Interviewer: The target is the corrinoid adenosyltransferase MMAB: MGHGFSSTFTGERRSKDDQVFEALGTTDELSSAIGLASELSSESGHIFAEQLHKVQCMLQDVGANIATPISSAREAHLKRTSFTEKPVLELEQWIDKYTEQLPPLTAFILPSGGKSSAALHFSRAVCRRAERCVVPIVQAGEADPNVAKYLNRLSDYLFVLARYAAMKEGKEEKIYTRSEP

The starting binder is a nanobody: EVQLVESGGGLVQPGGSLRLSCAASGFLFDVYNMSWVRQAPGKGLEWIGRITSTSRTHYNPSLKSLVTISRDNSKNTLYLQMNSLRAEDTATYYCAKDGPYYGPGEHAIRALDYWGQGTTVTVSS

Predicted complex (target, then binder):
């Protein structure tokens, strides 16, 4: 099994299957992190928790797309698991709406700002990892580029939302201070 | 391998305009946000702005009136239009593939994954 694997088609096929399984696992982890952030945000009375639920639903559709390799799936299955640009555009609208309500960012902030904000920052970091897992699958032509776009824009949405949550709760965001060597 | 190649730099008179291009290859250009950064001689890096995969732009507030960022995803090309150039705009200009958004200015620079080799703009009479 381990080091004795051939570098032939069989070895490559196992590596590609591992990529898909890792991307599905990371997408599931992202949904779980967002679920935690959503629960904490609801406790603080934030109405954006409804948007987070919608994101979790979209992550199921992301998973379905990456689990349906374009090169080997039947056309009817590809149609049922397609992923359009519409969810990406919706994220852009949400980002813009929250950004309008935020003061200009004048310093590098650290993940902080209360439980809701901190959980959203954690979700943002997991989202970045999920994107890195999905991009190779898209680059190989096996998943829709809109899936990678969605994850890329989702990390910015989660960042903006974390700032928004801290602001609405009256929590101060910690800033980076460079230490002298 | 990721490659970002800037072009369009050169000598320009004060008050002039210049359009820089960045040809991208080796990654899914249309998925990623892209940024422009500059470095004046003997100075630190200054983030100019970014453009998202859906062509939404965000600018350094101090440069917002002087620059316009655009992209052509079908050509894998990023653009920087600069107008009313001044001597202080003399710098090497870099395009960069965007990383996580962490903050304005120099902190946004720390988040950028990959950089081009740069193209030099000199504003001089």

Where do they meet?

Designer: On a mostly helical face of the target. Nanobody CDR1 lies near target Ala148 and Lys149, CDR2 faces the acidic Glu92 and Asp96, and CDR3 reaches Arg128, Phe159 and the loop from Leu105 to Ile109. Numbering is sequential along each chain, not by an antibody scheme. All structures here are modeled, and every binding effect is a prediction drawn from them.

Interviewer: How does binding shift, if at all, with D30W+R110F? Binder Asp30 rests against target Lys149, while binder Arg110 has no steady partner.

Designer: It is predicted to shift downward, so the starting design remains the parent, the best so far. The mutant has no reliable placement on the target, and neither aromatic substitution can be blamed alone.

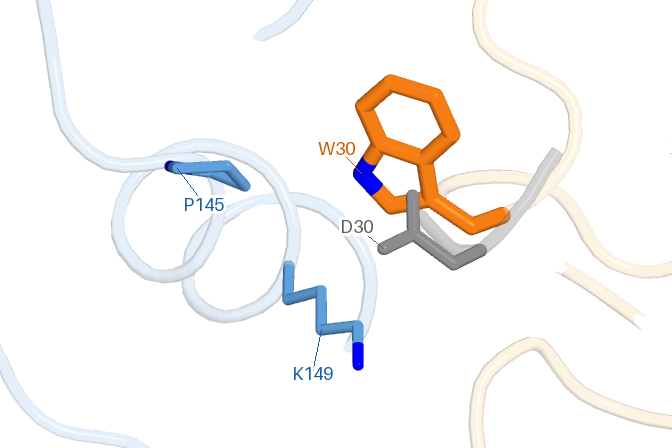
D30W beside target Pro145 and Lys149, with the old side chain gray, the new one orange and target residues blue. In every panel, a dashed line is a polar contact in that particular model; the text follows the consensus of the predictions, so the two can differ.

Interviewer: Binder Val31 sits against target Ala148 and Lys149, and binder Ser53 grazes target Lys149 and Arg153. Is V31K+S53D harmful or helpful?

Designer: Harmful, by the prediction, and the parent stays. The pose is uncertain. A lysine beside target Lys149 might be repelled, but the two mutations aren't separated.

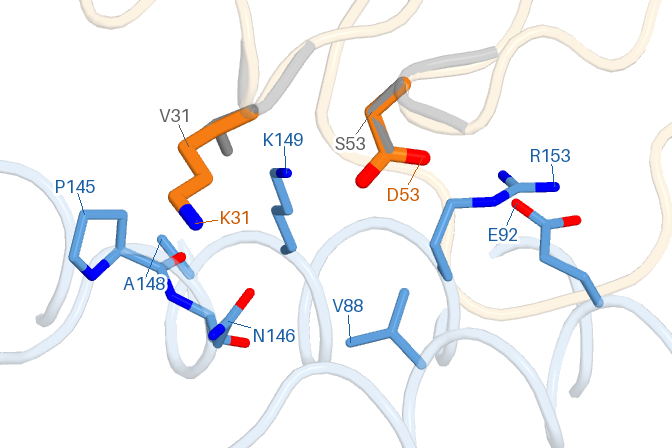
V31K+S53D laid onto the parent's pose, near target Glu92, Ala148, Lys149 and Arg153.

Interviewer: Might R110W alone, replacing that unpartnered arginine, be expected to bind more poorly?

Designer: Yes, poorer binding is expected, so it is dropped. No dependable pose emerges, and the contacts don't explain the loss.

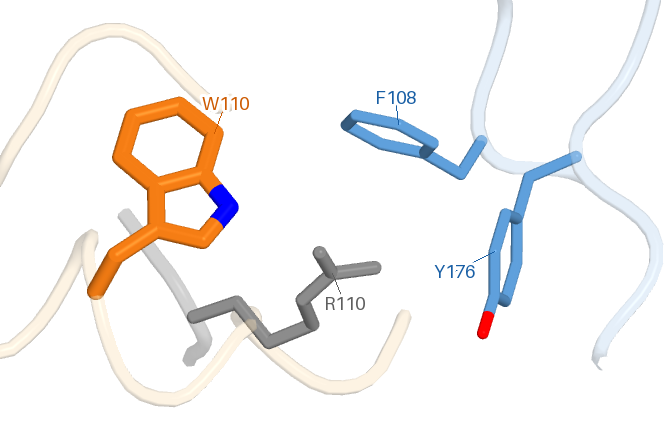
R110W laid onto the parent's pose, with target Phe108 and Tyr176.

Interviewer: In CDR3, Pro100 leans on target Arg128. Would P100G raise or lower predicted binding?

Designer: Raise it, most likely, and this becomes the parent. The glycine only brushes target Arg128 and Asp156, so added packing isn't the explanation. Removing proline's rigid ring may let the loop settle more comfortably.

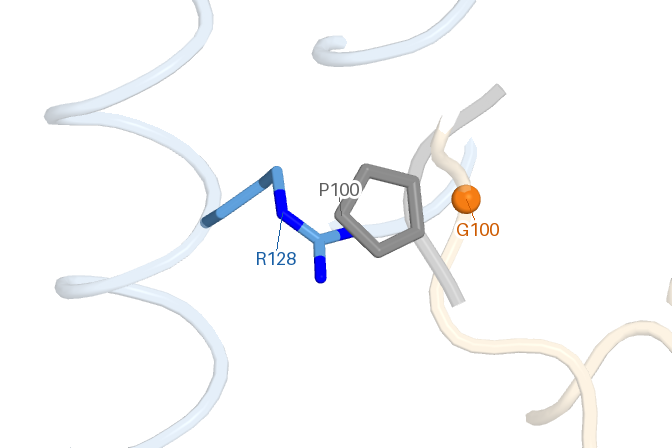
P100G beside target Arg128.

Interviewer: Binder Asp30 now just grazes target Lys149, and His58 in CDR2 has no stable contact. Does D30E+H58T reduce affinity?

Designer: No, predicted affinity increases, and both carry forward. Binder Glu30 lies against target Pro145 and Lys149 and forms a salt bridge with the lysine, plausibly because its extra carbon brings the charge within reach. Binder Thr58 finds no partner, though this pair alone can't assign the credit.

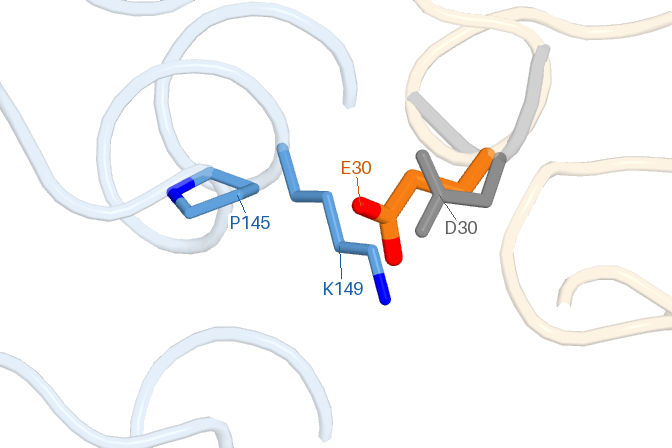
D30E with target Pro145 and Lys149.

Interviewer: E30S+G103A replaces that bridging glutamate and CDR3's Gly103, which skims target Leu105 and Phe108. How does binding shift?

Designer: Downward, in the model, so the parent stands. Binder Ser30 hardly reaches target Lys149, and binder Ala103 holds no contact. Losing the salt bridge is a plausible cause, though the alanine may contribute.

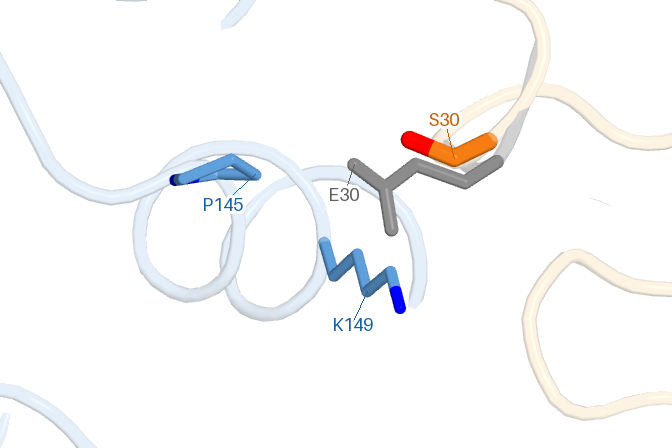
E30S with target Pro145 and Lys149.

Interviewer: In CDR1, Asn33 lightly touches target Asn152, Arg153 and Asp156. In CDR3, Pro104 rests on target Thr106, Ala107 and Phe108. Is N33A+P104Y harmful or helpful?

Designer: Neither, apparently: computed binding is about the same, and the parent is kept. Neither new residue has a steady partner. The contacts don't explain why giving up the proline's packing costs so little.

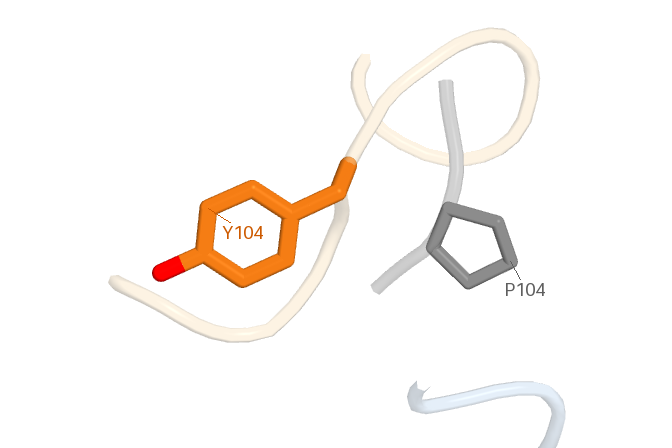
P104Y with the old binder laid onto the new pose and no target residue close enough to draw.

Interviewer: N33S+H107L changes the same asparagine and CDR3's His107, which has no lasting contact in this parent. Might it bind more poorly?

Designer: No, it is expected to bind better, and it becomes the parent. Binder Leu107 settles against target Leu105, Ala107 and Phe108, and binder Tyr102 also picks up that phenylalanine. Binder Ser33 just brushes target Asn152 and Arg153. Leucine probably suits the nonpolar loop, although its effect isn't isolated.

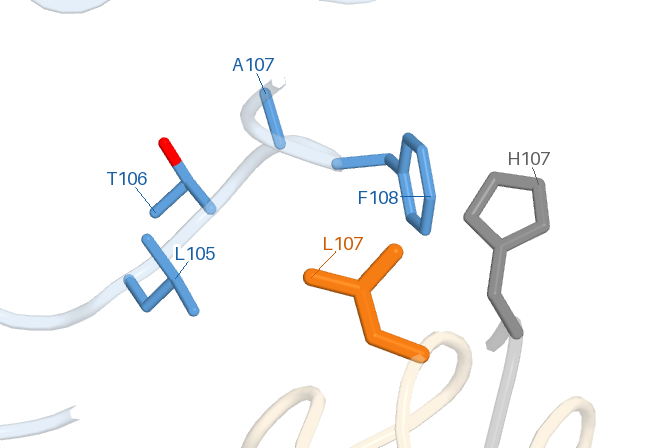
H107L with target Leu105, Thr106, Ala107 and Phe108.

Interviewer: Binder Gly103 now skims only target Leu105. Relative to the parent, would G103Y be expected to raise or lower binding?

Designer: Raise it, most likely, so the tyrosine is kept. It nestles against target Leu105, Phe108 and Phe159, presumably covering a hydrophobic patch that glycine and alanine are too small to span. Binder Tyr102 trades target Phe108 for Val160, binder Val31 gains target Asn152, and binder Thr54 gains target Val88.

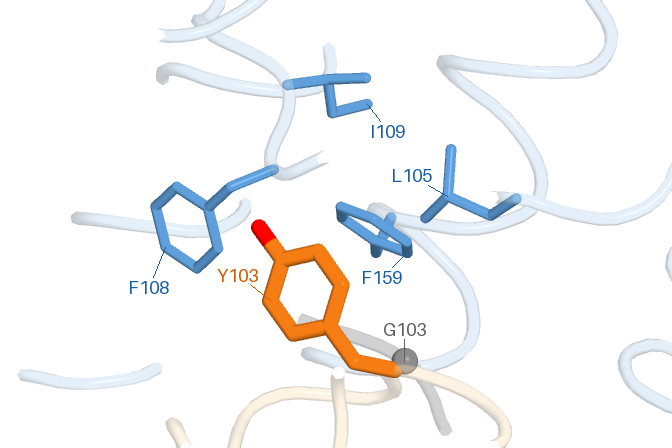
G103Y with target Leu105, Phe108, Ile109 and Phe159.

Interviewer: Binder Val31 thus touches target Ala148, Lys149 and Asn152. In CDR2, Arg56 lies on target Glu92 and forms a salt bridge with target Asp96. Does V31N+R56L reduce affinity?

Designer: Yes, predicted affinity falls sharply, and the parent stays. There is no trustworthy pose. Either the loss of valine's nonpolar packing or the loss of arginine's charge could be responsible.

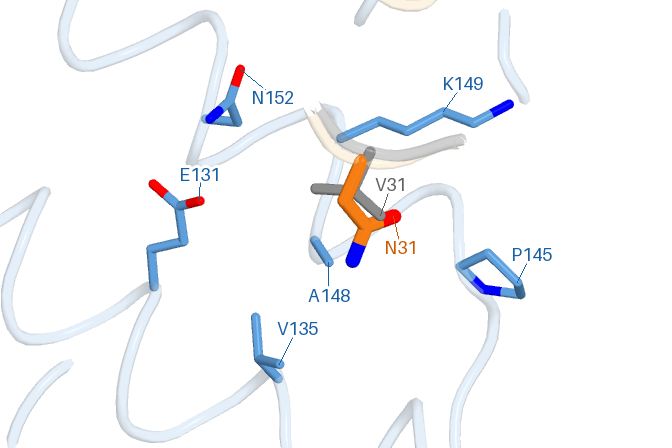
V31N laid onto the parent's pose, near target Ala148, Lys149 and Asn152.

Interviewer: How does binding shift with V31Q alone, replacing the same valine?

Designer: Steeply downward, by the prediction, so it is set aside. Again the pose is unresolved, but this time position 31 is isolated. Glutamine is longer and polar, and the lysine and asparagine mutants fit the same inference: this spot prefers a compact, nonpolar side chain.

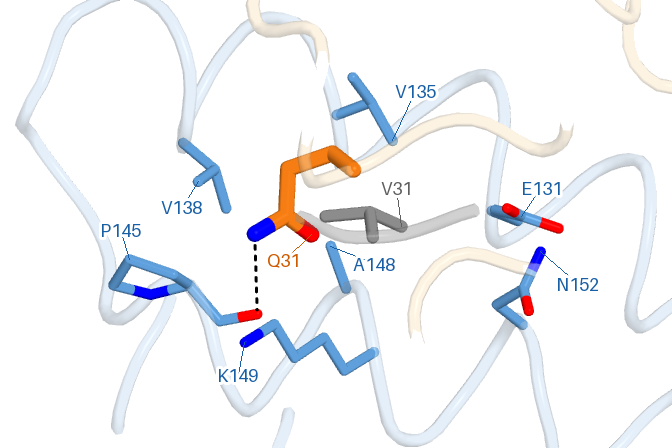
V31Q with target Val135, Val138, Ala148, Lys149 and Asn152.

Interviewer: In CDR1, Tyr32 grazes target Glu131, Val135 and Asn152. In CDR3, Tyr102 sits against target Ile95, Asp156 and Val160. Is Y32I+Y102H harmful or helpful?

Designer: Neither, in the model, and the parent is unchanged. Binder His102 meets target Arg124, Ser155, Asp156 and Phe159, hydrogen bonding to the aspartate, while binder Ile32 stays peripheral. Binder Val31 loses target Asn152, and binder Leu107 loses target Leu105. The gains and losses may cancel.

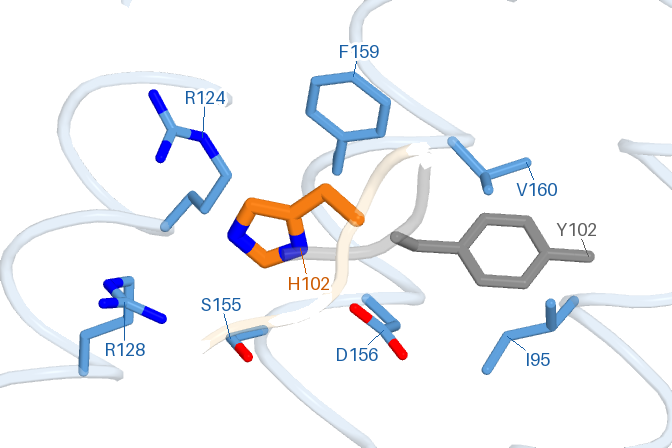
Y102H with target Ile95, Arg124, Ser155, Asp156, Phe159 and Val160.

Interviewer: Might R56S bind more poorly, given the arginine's contacts with target Glu92 and Asp96?

Designer: No, similar binding is expected, and the parent keeps its arginine. Serine scarcely reaches either acid, so the salt bridge seems dispensable. That points toward position 31 in the V31N+R56L loss, although leucine at 56 could have its own cost.

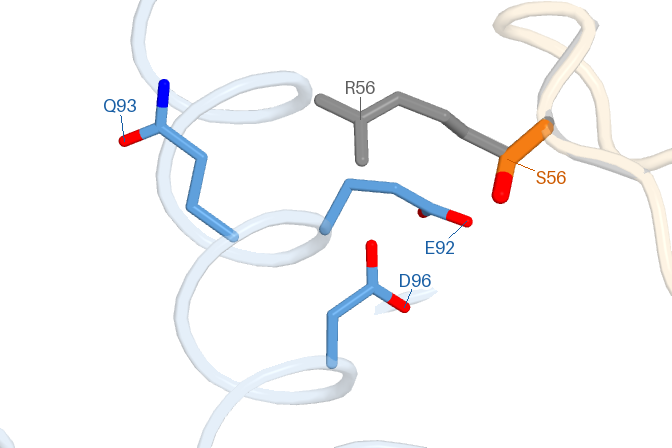
R56S with target Glu92, Gln93 and Asp96.

Interviewer: Binder Thr58 still has no steady partner. Would T58H, restoring the starting residue, raise or lower predicted binding?

Designer: Raise it, most likely, giving a new parent. The histidine now hydrogen bonds to target Asp96, and binder Arg56 adds packing against target Gln93 and Asp96, though binder Val31 loses target Asn152. Histidine probably reaches an acid that threonine cannot. This also suggests that D30E drives the gain in D30E+H58T, though the background differs.

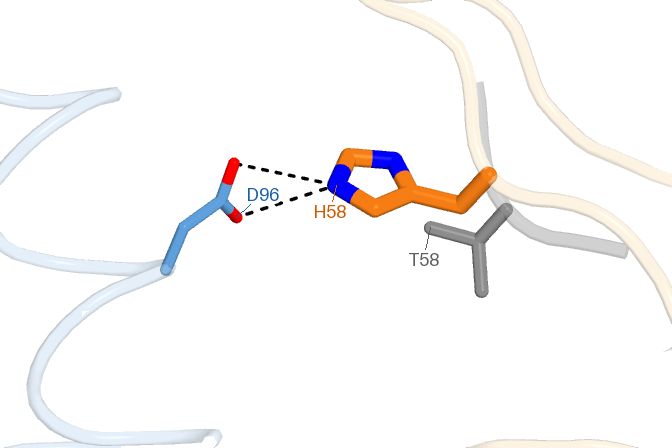
T58H with target Asp96.

Interviewer: In CDR3, Tyr101 lies against target Arg124 and Phe159, and binder Arg110 now rests on target Phe108. Does Y101K+R110L reduce affinity?

Designer: Yes, modeled affinity decreases, so neither is kept. Binder Leu110 still touches target Phe108, but binder Lys101 only skims target Arg128. Among other shifts, binder Tyr103 loses target Phe159 and binder Leu107 loses target Ala107. Swapping an aromatic ring for a positive charge near target arginines is the likelier cause, but it isn't isolated.

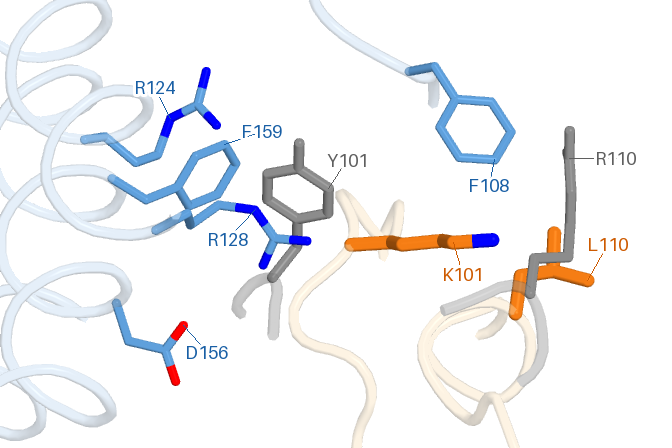
Y101K+R110L with target Phe108, Arg124, Arg128, Asp156 and Phe159.

Interviewer: Which design ranks best overall?

Designer: The one carrying D30E+N33S+P100G+G103Y+H107L, with His58 restored. Its interface is modeled with confidence, and it is predicted to bind far better than the start: EVQLVESGGGLVQPGGSLRLSCAASGFLFEVYSMSWVRQAPGKGLEWIGRITSTSRTHYNPSLKSLVTISRDNSKNTLYLQMNSLRAEDTATYYCAKDGGYYYPGELAIRALDYWGQGTTVTVSS

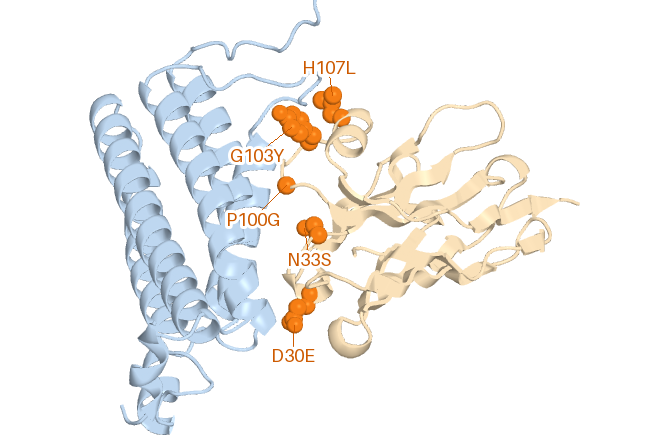
The whole final complex, with the target pale blue, the binder pale orange and side chains that differ from the start as orange spheres.

Interviewer: What does this target want from a binder?

Designer: The predictions favor an aromatic, hydrophobic CDR3, with Tyr101, Tyr102 and Tyr103 around target Phe159, and binder Tyr103 and Leu107 on the target loop beginning at Leu105. They prefer glycine to proline at binder position 100. In CDR1, they favor Glu30, an acid long enough to reach target Lys149, beside the binder's compact, nonpolar Val31. In CDR2, they favor hydrogen bond donors, with Thr52 and Thr54 facing target Glu92 and binder His58 facing target Asp96.

Binder positions 32, 33, 56, 102 and 104 appear to tolerate some change. The predictions argue most strongly against polar or charged replacements for binder Val31. They also disfavor tryptophan at 110 and, less certainly because the mutations come in pairs, removing the acid at 30 or putting lysine at 101.